# A nanobody interface with a Haematobacter DUF2783 protein

The starting design is a 115-residue nanobody (VHH) with no reliably predicted position on its target, a DUF2783 domain-containing protein from Haematobacter. All structures and binding effects described here come from prediction rather than measurement.

Target sequence: MSAVPASHLSSVPQDTGEVAIRTAVAVLLANVRGEYNRLCLVDDLEDLASDSRADEAEVLRTIASQVRRLVKM

Starting design: EVQLVESGGGLVQTGDSLRLSCAASGSGFGPSTMAWFRQAPGKQRELVARVFKEGEAYYADFAKVRFTISRDTAKQTVYLQMSSLRPEDTAVYYCAVERNGTSYWGQGTQVTVSS

The two are predicted to dock like this:
């Protein structure tokens, strides 16, 4: 059932948000290197989430959670 | 190469204060951004506070009211003053600095806050 791509051609609703989040995390990790800097980034993302609307805050906290799991990578 | 040594941890009671110290040595201590992180058992390491080379400080939300980071450049030392300690502050506290993509960490100092 998941054979239909959607994100770029609007055909797969399989979590375009999830793809966007994974892409954002990949870009952030490519540009923010090392455990120290990545943990600081997590804190920055969580601070921003606290100042954001609920839907934006959820996205930011999800990104922060994924970066936190990957700080040593 | 930077070497960091934390001290000042211990066992205290809820409501107590502690001051942690981090002595830095090695080449190029200079005006670098320094930070305190903590790691509670079973949890991932998290930022507590950082002090930038210009002297500004930033704090994680949980630390904004109760903790103060400061530095003494002449002594190559950074401090974390912790007040109104709570059991959830129990963790190993690490001093850290980042340089050219490399993170340098102290060995950590244990803070235990009893109920």
């Amino acid at each position: 059932m998941s054979a239909v791509p959607a994100s770029h051609l609007s055909s797969v609703p399989q979590d375009t948000g999830e793809v966007a989040i994974r892409t954002a995390v990949a870009v952030l990790l490519a540009n923010v290197r090392g455990e120290y800097n990545r943990l600081c980034l997590v804190d920055d993302l969580e601070d921003l989430a606290s100042d954001s609307r609920a839907d934006e805050a959820e996205v930011l906290r999800t990104i922060a959670s994924q970066v936190r799991r990957l700080v040593k990578m | 190469e930077v070497q960091l040594v934390e001290s000042g941890g211990g066992l205290v009671q809820t409501g107590d204060s502690l001051r942690l110290s981090c002595a830095a040595s090695g080449s190029g201590f200079g005006p670098s951004t320094m930070a305190w992180f903590r790691q509670a058992p079973g949890k991932q390491r998290e930022l507590v506070a950082r002090v930038f080379k210009e002297g500004e400080a930033y704090y994680a939300d949980f630390a904004k009211v109760r903790f103060t980071i400061s530095r003494d450049t002449a002594k190559q030392t950074v401090y974390l003053q912790m007040s109104s300690l709570r059991p959830e502050d129990t963790a190993v506290y690490y001093c850290a600095v980042e340089r050219n993509g490399t993170s340098y960490w102290g060995q950590g100092t244990q803070v235990t806050v009893s109920s």

Residues are numbered sequentially along each chain, not by an antibody scheme.

## CDR2, CDR3 and the edge of CDR1

Problem: Y58H+V97T changes CDR2 and CDR3, where neither original residue has contacts that can be assigned. How does this design compare with the start?

Solution: It comes out far ahead in the prediction and becomes the working design. Binder His58 hydrogen-bonds to target Asp43 and Asp47, while binder Thr97 only grazes target Tyr36. Histidine plausibly suits this acidic stretch of helix as a hydrogen-bond donor, but neither substitution is tested alone.

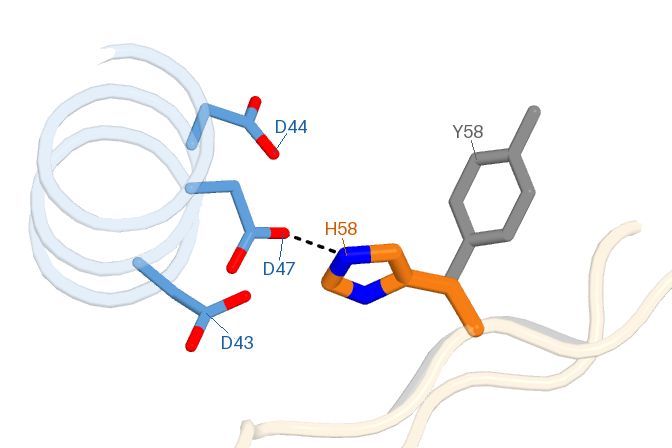
Y58H beside target Asp43, Asp44 and Asp47, with the old side chain gray, the new one orange and target residues blue. The close-ups each come from a single predicted structure, whose polar contacts are dashed; a bond that most other predictions lack is treated as absent in the text.

Problem: Binder Ala96 and Ser103 in CDR3 both rest against target Tyr36, and the serine hydrogen-bonds to the backbone of target Glu35 and Tyr36. What does A96Y+S103T do?

Solution: The modelled interaction gets much weaker, and no dependable placement remains. Both side chains grow, so crowding is a possible cause.

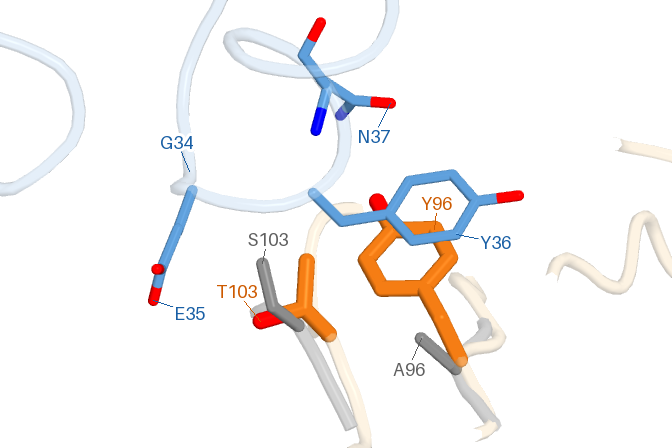
A96Y+S103T laid onto the earlier pose, with target Gly34, Glu35, Tyr36 and Asn37.

Problem: A35K+S103G replaces the same serine along with binder Ala35, a CDR1 residue lying against target Tyr36. What follows?

Solution: This design falls far behind in the prediction and has no settled pose. Lysine may be too long, and glycine lacks serine's hydroxyl, but their effects cannot be separated.

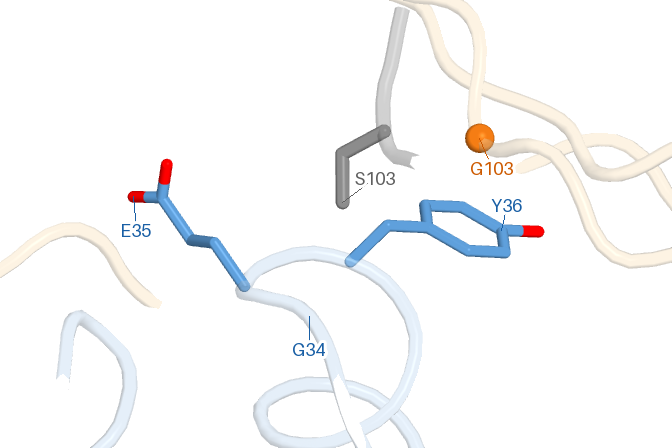
S103G with target Gly34, Glu35 and Tyr36.

## The rim around target Tyr36 and Asn37

Problem: Binder Thr33 in CDR1 only brushes target Tyr36. How does T33R fare?

Solution: It comes out behind in the prediction. The arginine lies against target Tyr36 and hydrogen-bonds to target Asn37, so the contacts do not explain the loss.

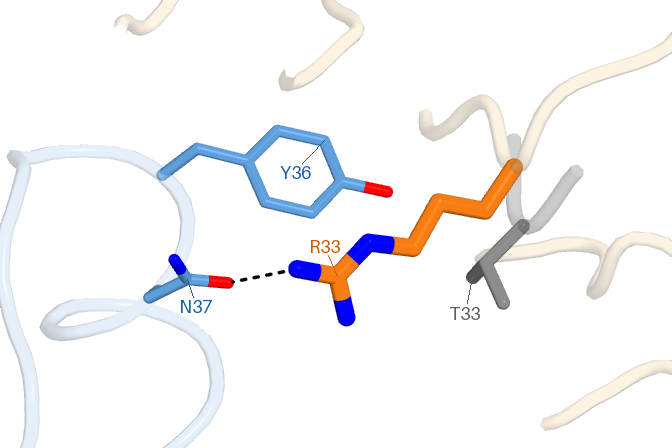
T33R with target Tyr36 and Asn37.

Problem: Binder Gly101 in CDR3 makes glancing contact with target loop residues Arg33 and Gly34. What is the effect of G101L?

Solution: The modelled interaction weakens. Leucine merely skims target Arg33 and Asn37, so it may sacrifice glycine's backbone freedom without finding a hydrophobic partner.

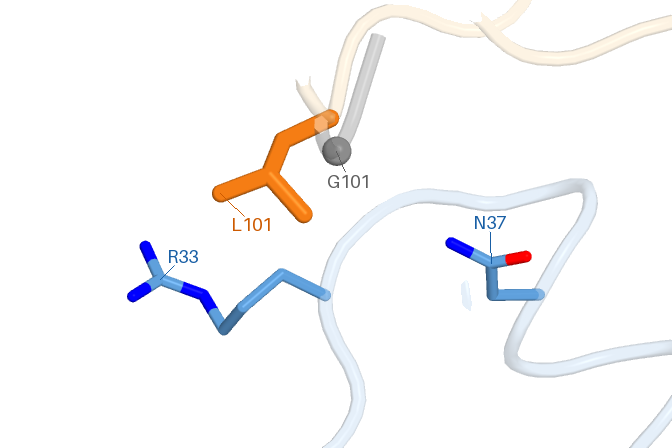
G101L with target Arg33 and Asn37.

## Along the target helix

Problem: Binder Arg50 in CDR2 leans on target Cys40 and forms salt bridges with target Asp43 and Asp44. What happens with R50N?

Solution: The design lands far behind in the prediction, without a reliable pose. Short, neutral asparagine probably cannot replace arginine's reach and charge.

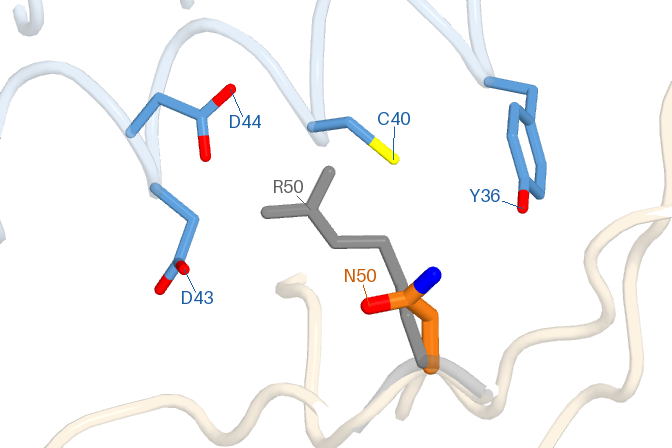
R50N laid onto the earlier pose, with target Tyr36, Cys40, Asp43 and Asp44.

Problem: Binder Met34 in CDR1 has only marginal contact with target Tyr36. Does M34F change anything?

Solution: The modelled interaction gets stronger, and M34F joins the working design. Phenylalanine's contact with the tyrosine is just as marginal. The gain may instead reflect packing within the nanobody that supports CDR1.

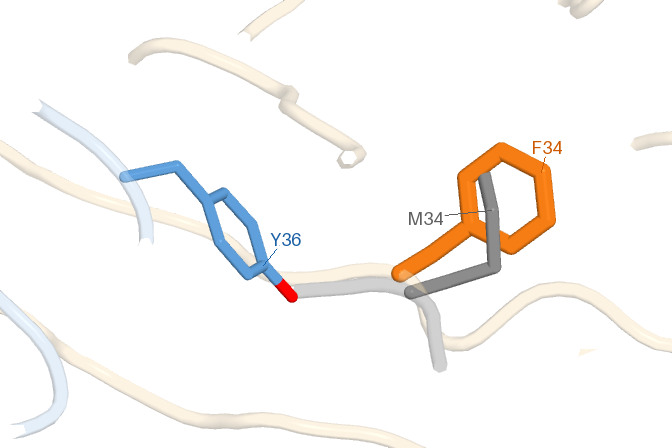
M34F with target Tyr36.

Problem: A96S adds a hydroxyl to binder Ala96, which sits against target Tyr36. How does the prediction respond?

Solution: The design comes out far behind. The nanobody adopts a different pose, in which its Ser96 has no consistent target contact. A nonpolar methyl group seems better suited to the aromatic ring than a hydroxyl needing a partner.

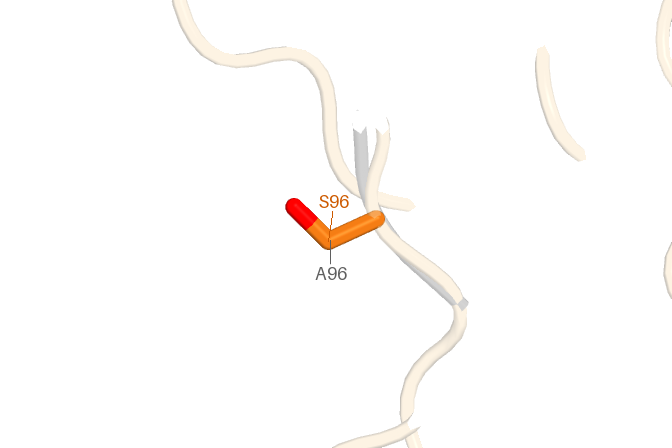
A96S with the old binder laid onto the new pose and no target residue close enough to draw.

Problem: R50K+S103T makes conservative changes to the binder arginine that pairs with target Asp43 and Asp44 and the serine that bonds to the target backbone. What results?

Solution: The modelled interaction is much weaker, and the pose changes. Binder Lys50 forms a salt bridge with target Asp43 and meets target Leu39, while binder Thr103 makes no lasting contact. Either substitution could be responsible.

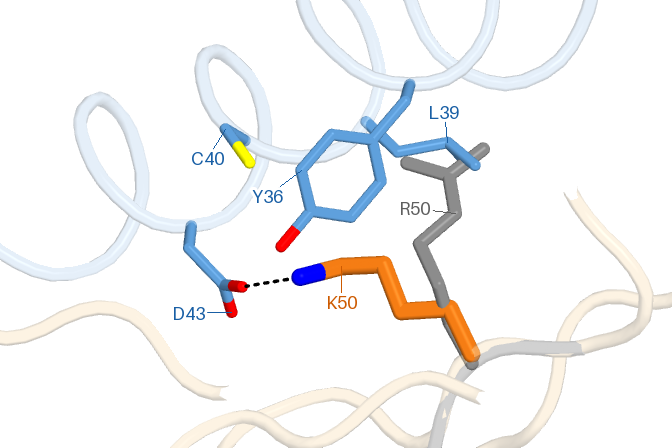
R50K with the old binder laid onto the new pose, showing target Tyr36, Leu39, Cys40 and Asp43.

Problem: What does S103T do alone, given binder Ser103's hydrogen bonds to the backbone of target Glu35 and Tyr36?

Solution: It puts the design far behind in the prediction. Threonine keeps the packing and hydrogen bond with target Tyr36 but loses the bond to Glu35. Its extra methyl group may prevent the geometry that serves both.

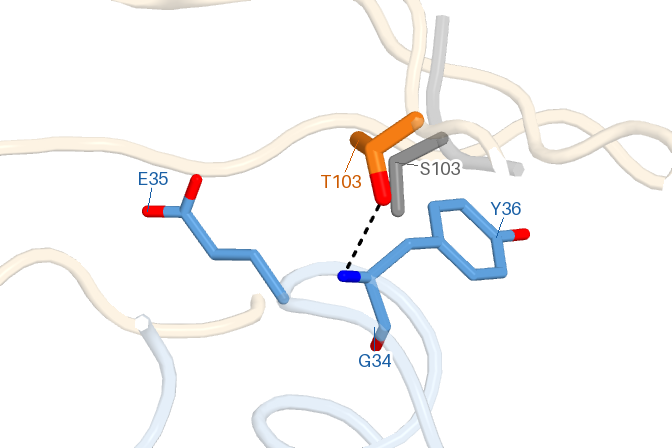
S103T with target Gly34, Glu35 and Tyr36.

Problem: Binder Phe34 lightly touches target Tyr36. How does F34L compare?

Solution: The modelled interaction gets weaker. Leucine makes the same faint contact, again suggesting that this position acts through the nanobody's internal packing.

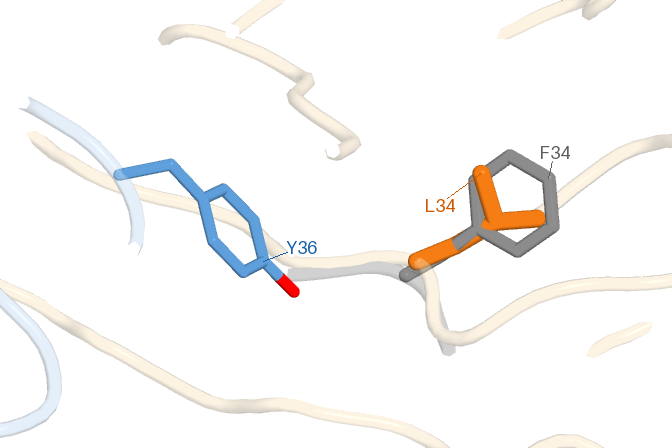
F34L with target Tyr36.

Problem: T33P+A96D replaces binder Thr33, which grazes target Tyr36, and binder Ala96, which presses against it. Where does this design stand?

Solution: It is far behind in the prediction and cannot be placed with confidence. Burying a charge beside the ring could be costly, and proline could distort CDR1, but neither effect is isolated.

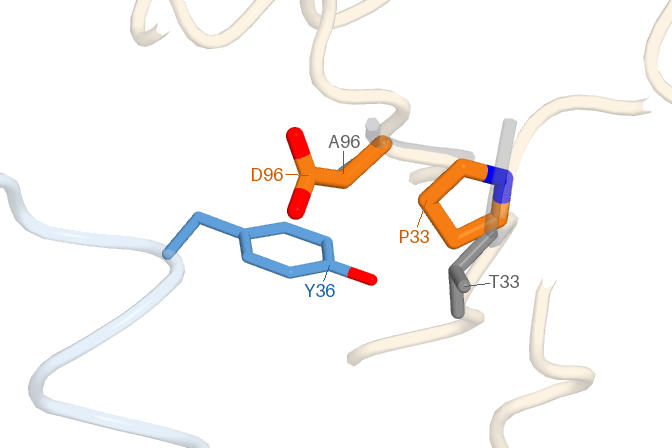
T33P+A96D laid onto the earlier pose, with target Tyr36.

Problem: S103N puts an amide where binder Ser103 bonds to the backbone of target Glu35 and Tyr36. What is the outcome?

Solution: The modelled interaction weakens greatly. Asparagine retains the packing and bond with target Tyr36 but misses Glu35, and binder Glu98 loses its contact with target Asn37. Like threonine, it may be too large to fit as serine does.

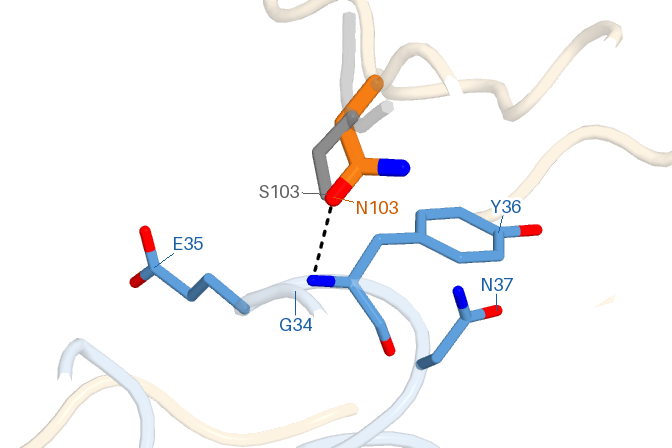
S103N with target Gly34, Glu35, Tyr36 and Asn37.

Problem: R50Q puts glutamine in place of binder Arg50, the partner of target Cys40, Asp43 and Asp44. How does it do?

Solution: The design drops far behind in the prediction, and its placement becomes uncertain. Glutamine is longer than asparagine but equally neutral, which supports a role for positive charge.

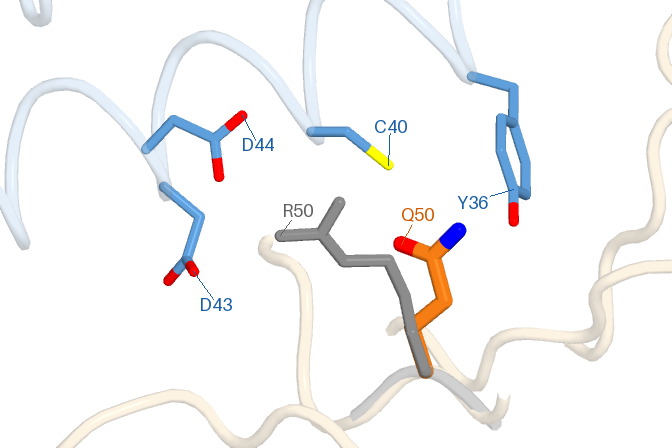
R50Q laid onto the earlier pose, with target Tyr36, Cys40, Asp43 and Asp44.

## CDR1 and the CDR3 turn

Problem: T33D introduces a negative charge at binder Thr33, on the fringe of target Tyr36. Which way does the prediction move?

Solution: The design comes out ahead and becomes the working design. Aspartate still hardly meets the tyrosine, and binder Arg50 loses its salt bridge with target Asp43. These contacts leave the gain unexplained.

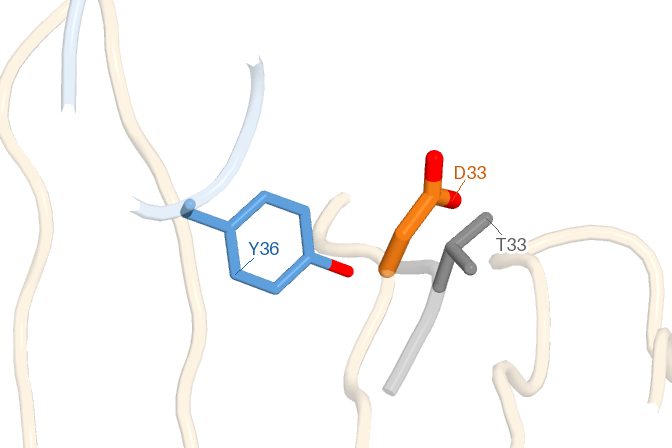
T33D with target Tyr36.

Problem: F34L+G101S alters two light contacts, binder Phe34 with target Tyr36 and binder Gly101 with target Arg33 and Gly34. What is the combined effect?

Solution: The prediction is about level, so the working design stays. Binder Leu34 still grazes target Tyr36, binder Ser101 settles against target Arg33, and binder Asp61 gains a hydrogen bond to target Ser50. These additions may offset the cost of F34L, although that cost is seen in a design without T33D.

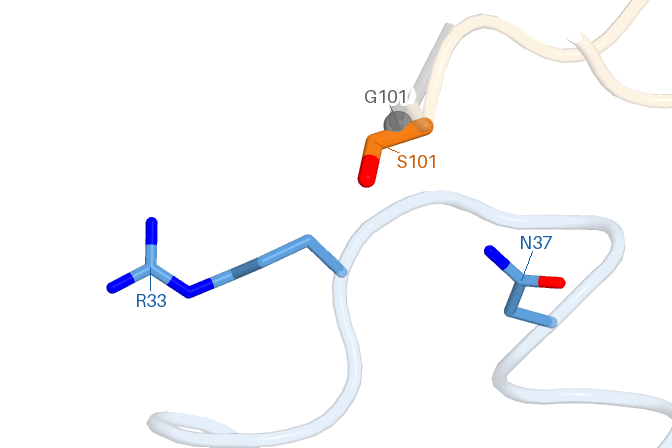
G101S with target Arg33 and Asn37.

## The whole interface

The best design carries T33D+M34F+Y58H+V97T. It comes out far ahead of the start in the prediction and has a confidently modelled interface.

Final design: EVQLVESGGGLVQTGDSLRLSCAASGSGFGPSDFAWFRQAPGKQRELVARVFKEGEAHYADFAKVRFTISRDTAKQTVYLQMSSLRPEDTAVYYCATERNGTSYWGQGTQVTVSS

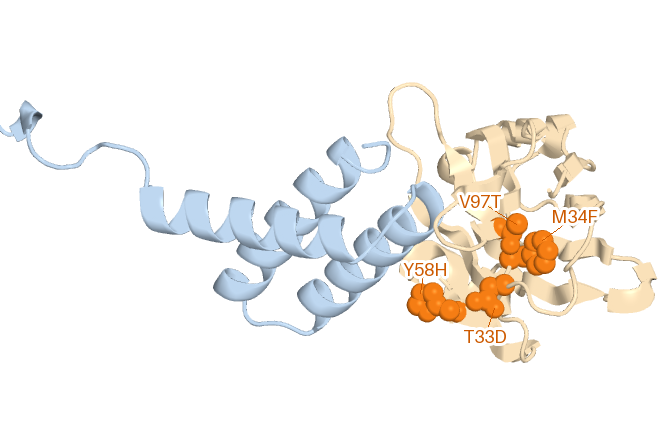
The whole final complex, with the target pale blue, the binder pale orange and side chains that differ from the start as orange spheres.

The predictions favor a binder that surrounds target Tyr36, here with its own Ala35, Phe37, Ala96, Glu98 and Trp105. Binder position 96 appears to need a small, nonpolar side chain. At binder position 103 they favor serine, which bonds to the backbone of both target Glu35 and Tyr36.

Farther along the helix, they favor binder Arg50 against target Cys40, although its salt bridge to target Asp43 is dispensable. Binder His58, introduced together with Thr97, supplies a hydrogen bond to that aspartate. The framework contributes too: binder Arg45 forms a salt bridge with target Glu35 and contacts target Leu39 and Arg68, while binder Gln44 meets target Arg68 and binder Leu47 meets target Asp43. Binder Asp61 lies near target Asp47, a possible source of repulsion.

At the binder's rim, the predictions prefer aspartate at 33 and phenylalanine at 34, despite their minimal target contact. They argue against arginine at 33, leucine at 101, larger side chains at 96 or 103, and neutral amides at 50.